Minibinder design against a galactose-binding like protein from Calocera

Target sequence: MTSLLDTSSPVIKASSTLDRASHRKNIIDRNTDTCWASANGSPQWVSFTLPKPALLKSVSLTFQGGFVATEVIISTSATSSNSKPVATIYPQDNNFRQTFKIEGDDVRIEGAVRLEFPKSSDFFGRVVLYDLDLLGDWVGDNGDATES

Starting binder: MKESEEDKEIIERFWKKFRRIRKEFRELDGKAKESKDGKEIKKEYKRLRFSFQILQEHFLKFYESNGGNNSKLNELAEKFKEFREKLEIKVKQ

Modelled complex:
């Protein structure tokens, strides 16, 4: 099991950004002093483009308390405009790193993986995210590179 | 001097967020007295400062849009200034 984000350096998109210091790339720079902060309003989202398919095992997030996405809908969209929801998790409104084990035996993700934040613990809808990771296994990197 | 019901609700939301940040500051002060990891404590103060800066910037935009004649906004602005100074001391220690 590995970080799918650290091992792929994905293209990152976000629904909005408060300012340049709160840039979306800060979500995966593994620096606890930097974060992504959205503009006001709901919903918010972030998206990561994966280079190949993976099996999602867990999701870890560190928010700023008071600016927590208290519902996170995870979806995947390989090549079509139709996204497929694969999990929903419910972070608590606190400052701690929270890790959510993804239920199911083979939750496949590929292409654009989107984490949608339909609501925030912030009255004004802002989300502040210091760190996000997708933990799992690359399809093919676990011995599949020569066997497919 | 003029206050809509919507403005009263928004002002209360600013107070609520501020009270939460002050509560976190007090808890962090208590943790700091017992901790041997000063670097980690300093990082926590920096994250709290960032949380407060977000609130301040949003408040400033609201304050500028509503003018300086609202006594509740002026009180909150003074409280924000006092707290920012306290928080900067802790970050710089």
């Amino acid at each position: 099991m590995t970080s799918l984000l650290d091992t792929s350096s994905p293209v990152i998109k976000a629904s909005s950004t408060l300012d340049r210091a709160s840039h979306r790339k800060n979500i995966i720079d593994r620096n606890t002093d930097t974060c992504w902060a959205s503009a006001n309003g709901s919903p918010q989202w972030v998206s990561f483009t994966l280079p190949k398919p993976a099996l999602l095992k867990s999701v870890s997030l560190t928010f700023q308390g008071g600016f927590v996405a208290t519902e996170v809908i995870i979806s995947t969209s390989a090549t079509s405009s139709n996204s497929k929801p694969v999990a929903t998790i419910y972070p608590q409104d606190n400052n701690f790193r929270q890790t959510f084990k993804i239920e199911g035996d083979d939750v496949r993700i590929e292409g654009a993986v989107r984490l949608e934040f339909p609501k925030s613990s912030d009255f004004f809808g802002r989300v502040v995210l210091y760190d996000l990771d997708l933990l799992g296994d690359w399809v093919g990197d676990n011995g599949d590179a020569t066997e497919s | 001097m003029k206050e809509s019901e919507e403005d009263k609700e928004i002002i209360e939301r600013f107070w609520k967020k501020f009270r939460r940040i002050r509560k976190e500051f007090r808890e962090l002060d208590g943790k700091a007295k017992e901790s041997k990891d000063g670097k980690e404590i300093k990082k926590e103060y920096k994250r709290l400062r960032f949380s407060f800066q977000i609130l301040q910037e949003h408040f400033l935009k609201f304050y500028e849009s509503n003018g300086g004649n609202n006594s509740k906004l002026n009180e909150l602005a003074e409280k924000f200034k006092e707290f920012r100074e306290k928080l900067e001391i802790k970050v710089k220690q």

All structures and binding effects described here were computed, and none was measured.

1. R20E, K43E and H58N were made in the starting binder. Arg20 had packed on target Gly65 and held Asp93 by a salt bridge and a backbone hydrogen bond. Lys43 had grazed target Asp33, while His58 had hydrogen-bonded to Asn40 and leaned on Phe124. Predicted binding was far weaker, with no reliable placement of the binder. Both new glutamates probably faced repulsion from target aspartates.

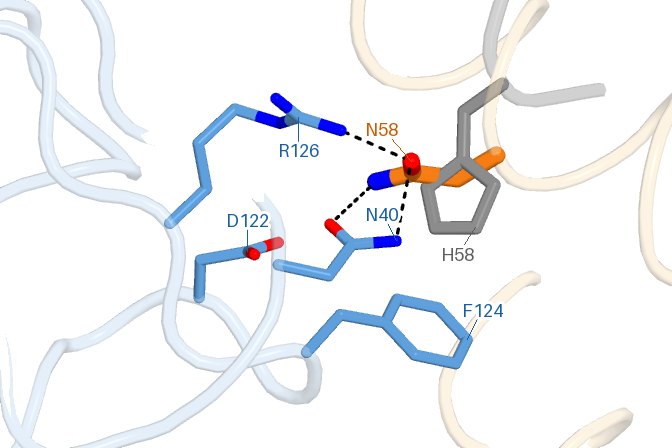
H58N near target Asn40, Phe124 and Arg126, with the old side chain gray, the new one orange and target residues blue. Only one of the repeated predictions is pictured each time, with dashes for its possible hydrogen bonds; the text counts only contacts that most of the models share.

2. S51A and H58F changed helix 2, where Ser51 had rested on target Gln64 and His58 had met Asn40 and Phe124. The variant was predicted to bind worse, and its position was uncertain. Phenylalanine cannot hydrogen-bond to Asn40, which may have mattered.

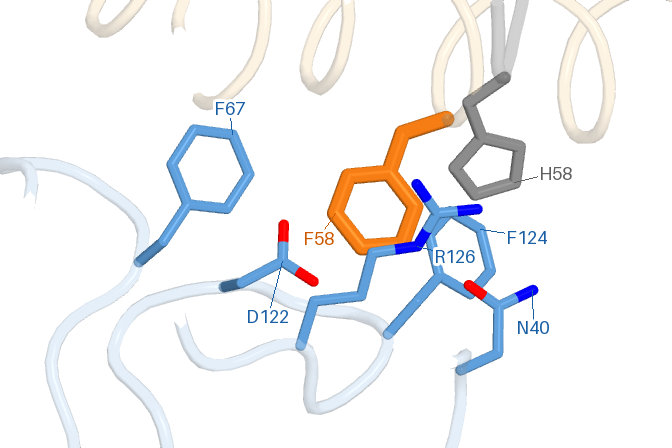
H58F near target Asn40, Phe124 and Arg126.

3. E9I and R13G on helix 1 accompanied H58N. Glu9 had brushed target Phe123, Arg13 had packed on it, and His58 had contacted Asn40 and Phe124. Predicted affinity was higher, and this became the current lead. Ile9 took over the Phe123 packing as Gly13 lost contact. Asn58 kept histidine's partners and added a hydrogen bond to target Arg126. Either change could have helped.

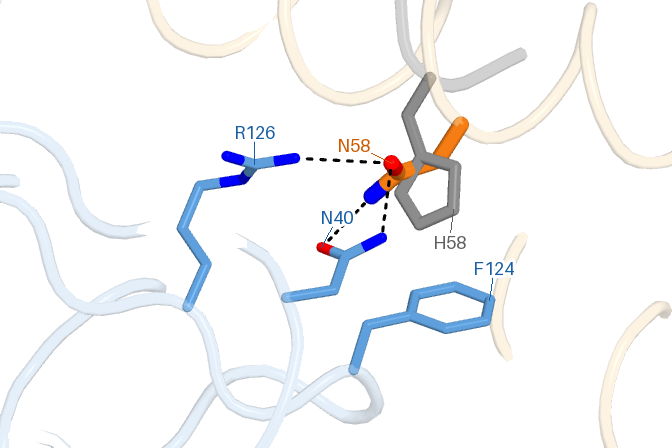
H58N with target Asn40, Phe124 and Arg126.

4. R47Q and F50A altered the middle of helix 2. Arg47 had hydrogen-bonded to the backbone of target Thr32 and packed on Tyr130, and Phe50 had covered Cys35, Ala37 and Val128. The pair was predicted to be very harmful, and no dependable complex emerged. Alanine probably left that nonpolar patch unfilled, and glutamine may have lacked arginine's reach.

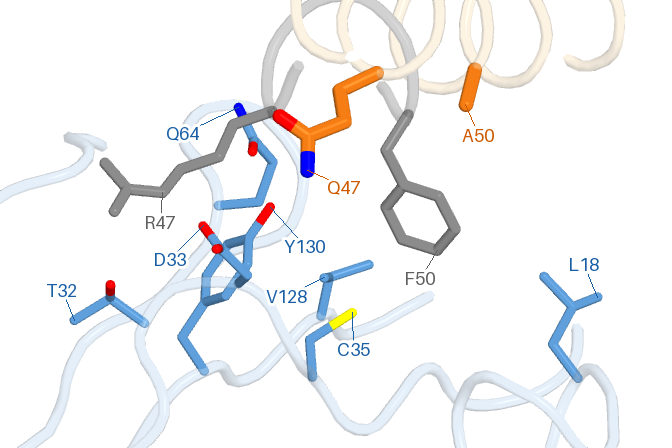
F50A and R47Q near target Thr32, Cys35, Val128 and Tyr130.

5. K43I was paired with S51A. Lys43 had only skimmed target Thr32 and Asp33, and Ser51 had lain against Gln64. Predicted binding was much stronger, so both edits entered the current lead. Ile43 packed on Thr32, and Ala51 stayed on Gln64. Better nonpolar packing and alanine's preference for helices are plausible reasons. The result also suggested that H58F had been the liability in variant 2.

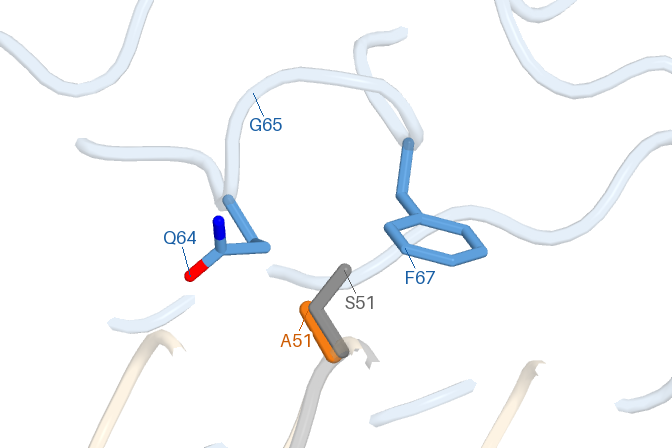
S51A beside target Gln64, Gly65 and Phe67.

6. F50L and A51V replaced the binder's ring on target Cys35, Ala37 and Val128 and its methyl on Gln64. The variant was predicted to bind far more weakly. Leu50 only grazed target Ser22 and Cys35, while Val51 still met Gln64. Other contacts shifted, with Ile9 leaving target Phe123 and Arg20 losing its backbone bond to Asp93. Leucine apparently filled the patch poorly, and valine's branching may have disturbed the fit.

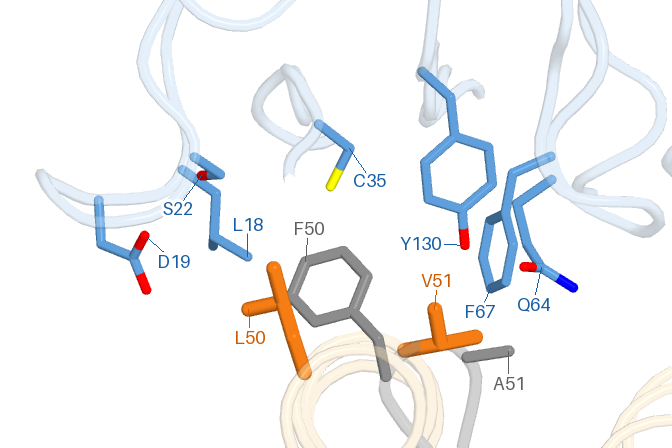
F50L and A51V near target Ser22, Cys35 and Gln64.

7. K17M came with F52V. Lys17 had hydrogen-bonded to the backbone of target Gly66, packed on Phe67 and formed a salt bridge with Asp122. Phe52 had no lasting target contact. Predicted affinity was lower. Met17 merely packed on Gly66, and Val52 remained out of contact. Ile9 also left target Phe123, and Lys61 approached the like-charged Arg126. Losing lysine's charged tip was a likely cost.

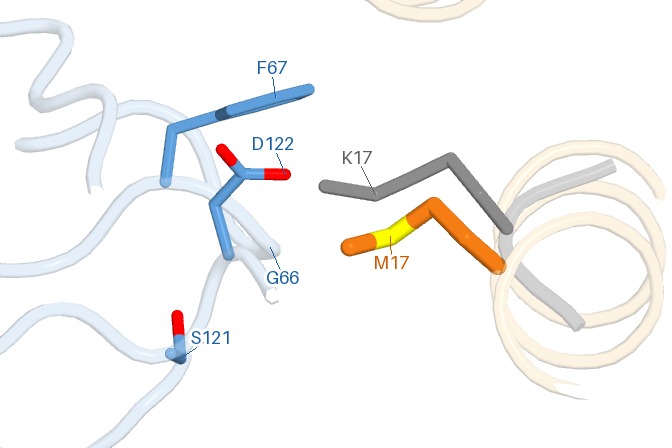
K17M near target Gly66, Phe67 and Asp122.

8. R20K and E24Q edited helix 1, where Arg20 had engaged target Gly65 and Asp93, and Glu24 had hydrogen-bonded to Asn95. Binding was predicted to be much worse. Gln24 bonded to both Gln64 and Asn95, but Lys20 retained only the salt bridge. Charge alone seemed unable to replace arginine's packing and backbone bond.

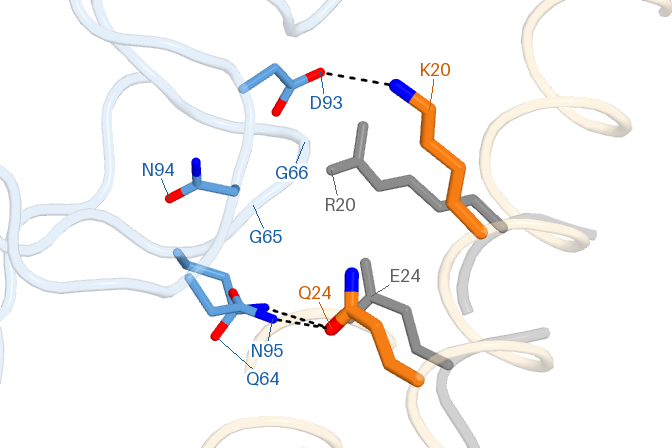
R20K and E24Q near target Gln64, Gly65, Asp93 and Asn95.

9. R20K was combined with K46R and Q56R. Arg20 had held target Gly65 and Asp93, Lys46 had formed a salt bridge with Asp33, and Gln56 had no steady partner. Predicted binding was far weaker. Arg46 kept the bridge and added packing, and Arg56 made no lasting contact. Lys20 scarcely reached the target, making it the likeliest cause.

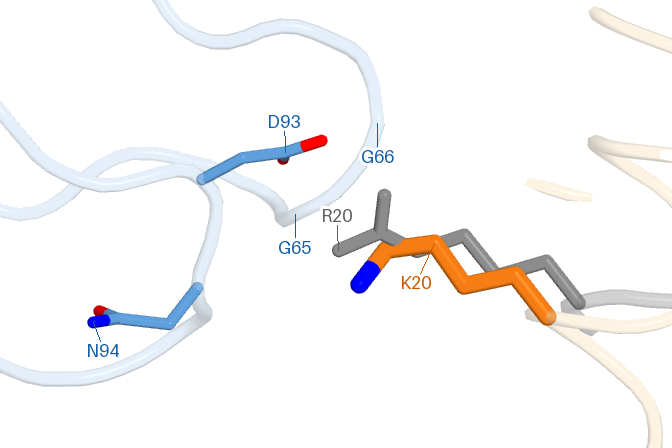
R20K near target Gly65, Gly66 and Asp93.

10. R20L, I43Y and K46H changed the binder residues on target Gly65 and Asp93, on Thr32, and on Asp33, respectively. Predicted affinity was much lower, and the binder could not be placed with confidence. Leucine and a mostly neutral histidine would forfeit the salt bridges, and tyrosine may have been too bulky.

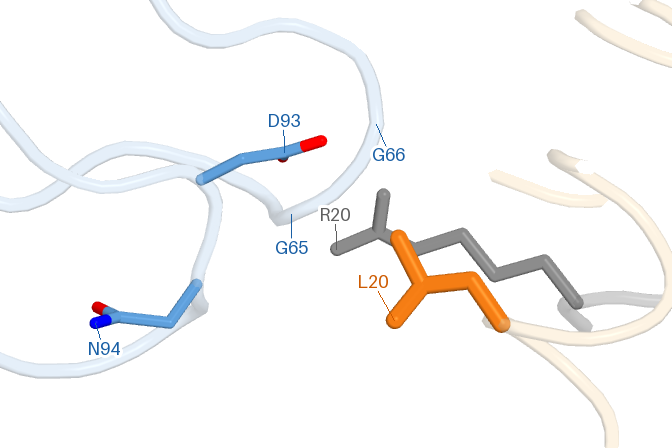
R20L near target Gly65, Gly66 and Asp93.

11. L48F and F50Y involved Leu48, which had no stable target contact, and Phe50, which had covered target Cys35, Ala37 and Val128. The variant was predicted to bind far worse, with no trustworthy binding geometry. Tyrosine's hydroxyl may have suited the nonpolar patch poorly, though Phe48 could also have been responsible.

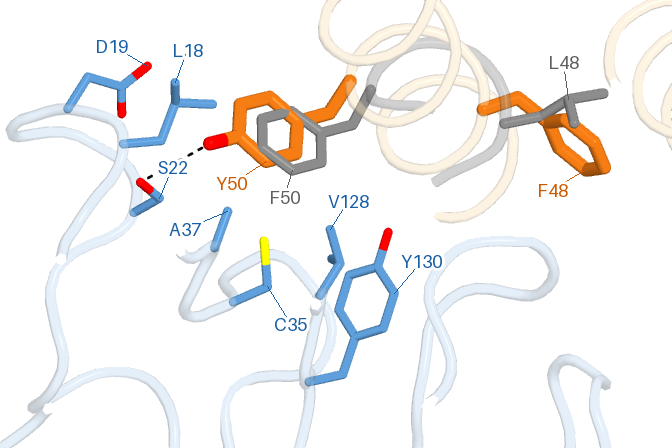
F50Y and L48F, with target Cys35, Ala37 and Val128.

12. R20K was joined by K92N on helix 3. Arg20 had contacted target Gly65 and Asp93, whereas Lys92 had no regular partner. These edits were predicted to be very harmful. Lys20 kept just the salt bridge, and Glu24 lost its bond to target Asn95. Since Asn92 also stayed off the target, the evidence again pointed to position 20.

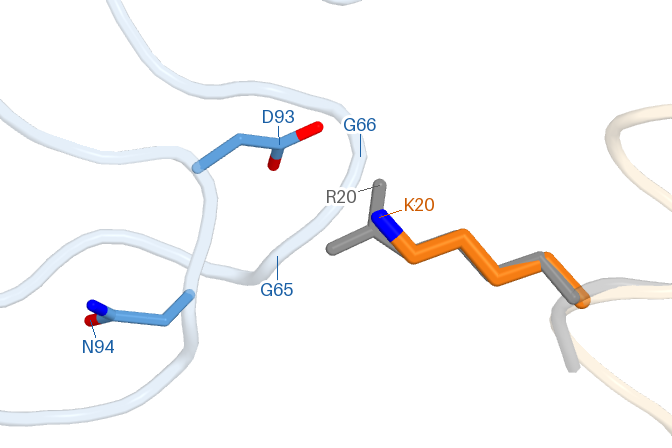
R20K beside target Gly65, Asp93 and Asn94.

13. R20K, E24Q and E34V all lay on helix 1. Arg20 had met target Gly65 and Asp93, Glu24 had bonded to Asn95, and Glu34 had no persistent contact. Predicted binding was much weaker. Lys20 was left with its salt bridge, Gln24 only brushed the target, and Val34 gained nothing. As in variant 8, the lost arginine contacts probably mattered.

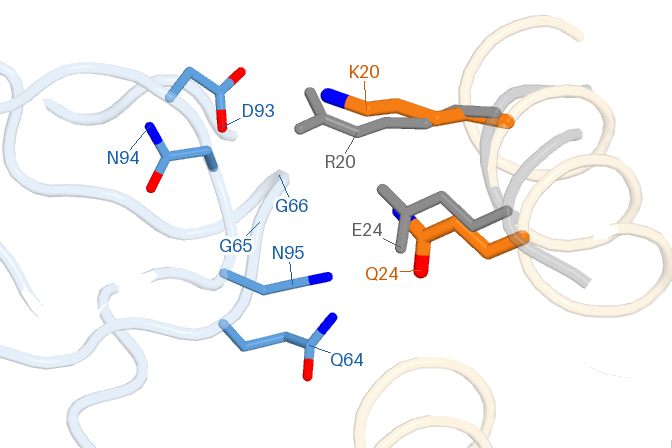
R20K and E24Q with target Gly65, Asp93 and Asn95.

14. I43V shortened the binder side chain on target Thr32, and L48Y replaced one with no steady contact. The variant was predicted to bind more weakly. Val43 still packed on Thr32, and Tyr48 gained a hydrogen bond to target Asn95, so the contacts did not explain the decline.

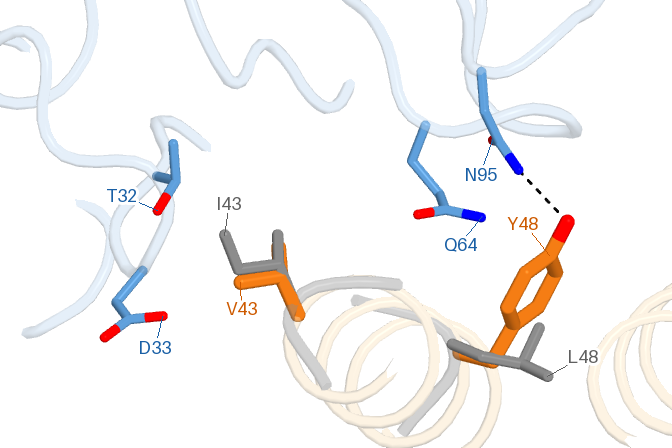
I43V and L48Y near target Thr32 and Asn95.

15. F14M and L48F changed Phe14, which had packed on target Phe124, and Leu48, which lay off the interface. Predicted affinity was far lower. Met14 still touched Phe124, Phe48 found no partner, and Lys61 neared target Arg126. Ring-to-ring packing may have been missed, but L48F had also featured in variant 11 and could have disturbed the binder's fold.

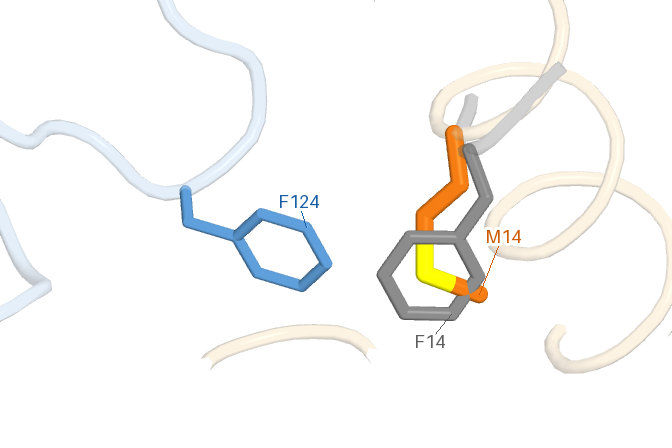
F14M against target Phe124.

16. R20N and E24D shortened the binder side chains that had reached target Gly65, Asp93 and Asn95. Binding was predicted to be worse. Asp24 preserved the Asn95 hydrogen bond, while Asn20 lost contact, presumably being too short. The contacts did not reveal why this cost less than the Lys20 variants.

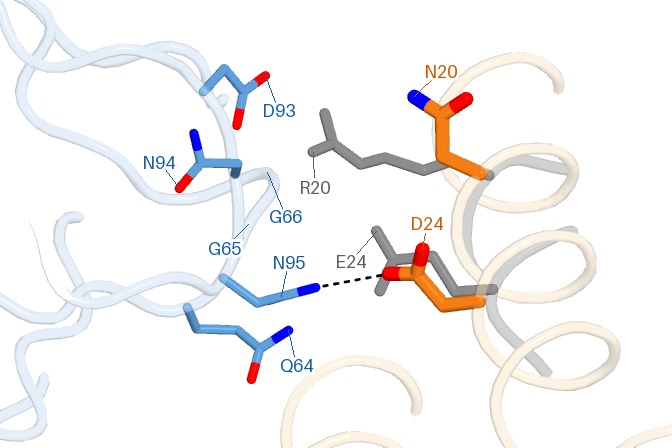
R20N and E24D near target Gly65, Asp93 and Asn95.

17. E57L and N58E were made on helix 2. Glu57 had grazed target Leu18, and Asn58 had hydrogen-bonded to Asn40 and Arg126 and packed on Phe124. The variant was predicted to bind more tightly and became the current lead. Leu57 still only brushed Leu18. Glu58 kept the Asn40 and Phe124 contacts and formed a salt bridge with Arg126, the likeliest benefit, even though binder Lys61 now sat close to that arginine.

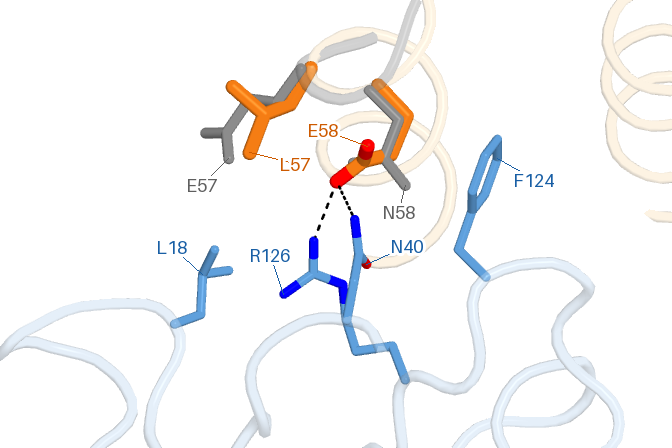
N58E and E57L with target Leu18, Asn40, Phe124 and Arg126.

Variant 17 was the best overall, carrying E9I, R13G, K43I, S51A, H58E and E57L relative to the start. Its complex was modelled with confidence, and its predicted binding was far stronger than the starting binder's.

Final binder: MKESEEDKIIIEGFWKKFRRIRKEFRELDGKAKESKDGKEIKIEYKRLRFAFQILQLEFLKFYESNGGNNSKLNELAEKFKEFREKLEIKVKQ

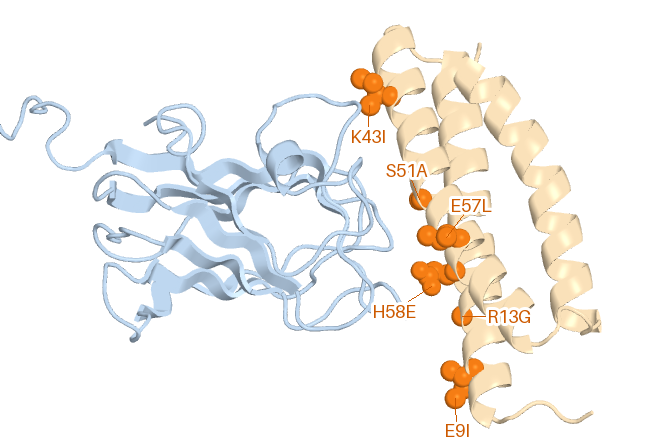
The final complex, with the target pale blue, the binder pale orange and side chains that differ from the start as orange spheres.

Because edits always came in groups, individual preferences remained inferences. On binder helix 1, the predictions favored Arg20 against target Gly65, Gly66 and Asp93, Lys17 against Gly66 and Asp122, and a hydrogen-bonding residue such as Glu24 at Asn95. They also favored nonpolar cover for the target's exposed rings, with Ile9 and Ile10 on Phe123 and Phe14 on Phe124.

On helix 2, they favored Phe50 over target Cys35, Ala37 and Val128, flanked by Ile43 on Thr32, Arg47 on Tyr130 and a small Ala51 on Gln64. Ile54, never varied, packed on target Phe67 and Arg126. Position 58 appeared to need a polar group for Asn40, preferably an acid that could also pair with Arg126.

The predictions argued against replacing Arg20, even with lysine, or Phe50, even with tyrosine. They also disfavored variants that put acids opposite the target's aspartates, removed the charge at position 17, or placed an aromatic ring at position 48.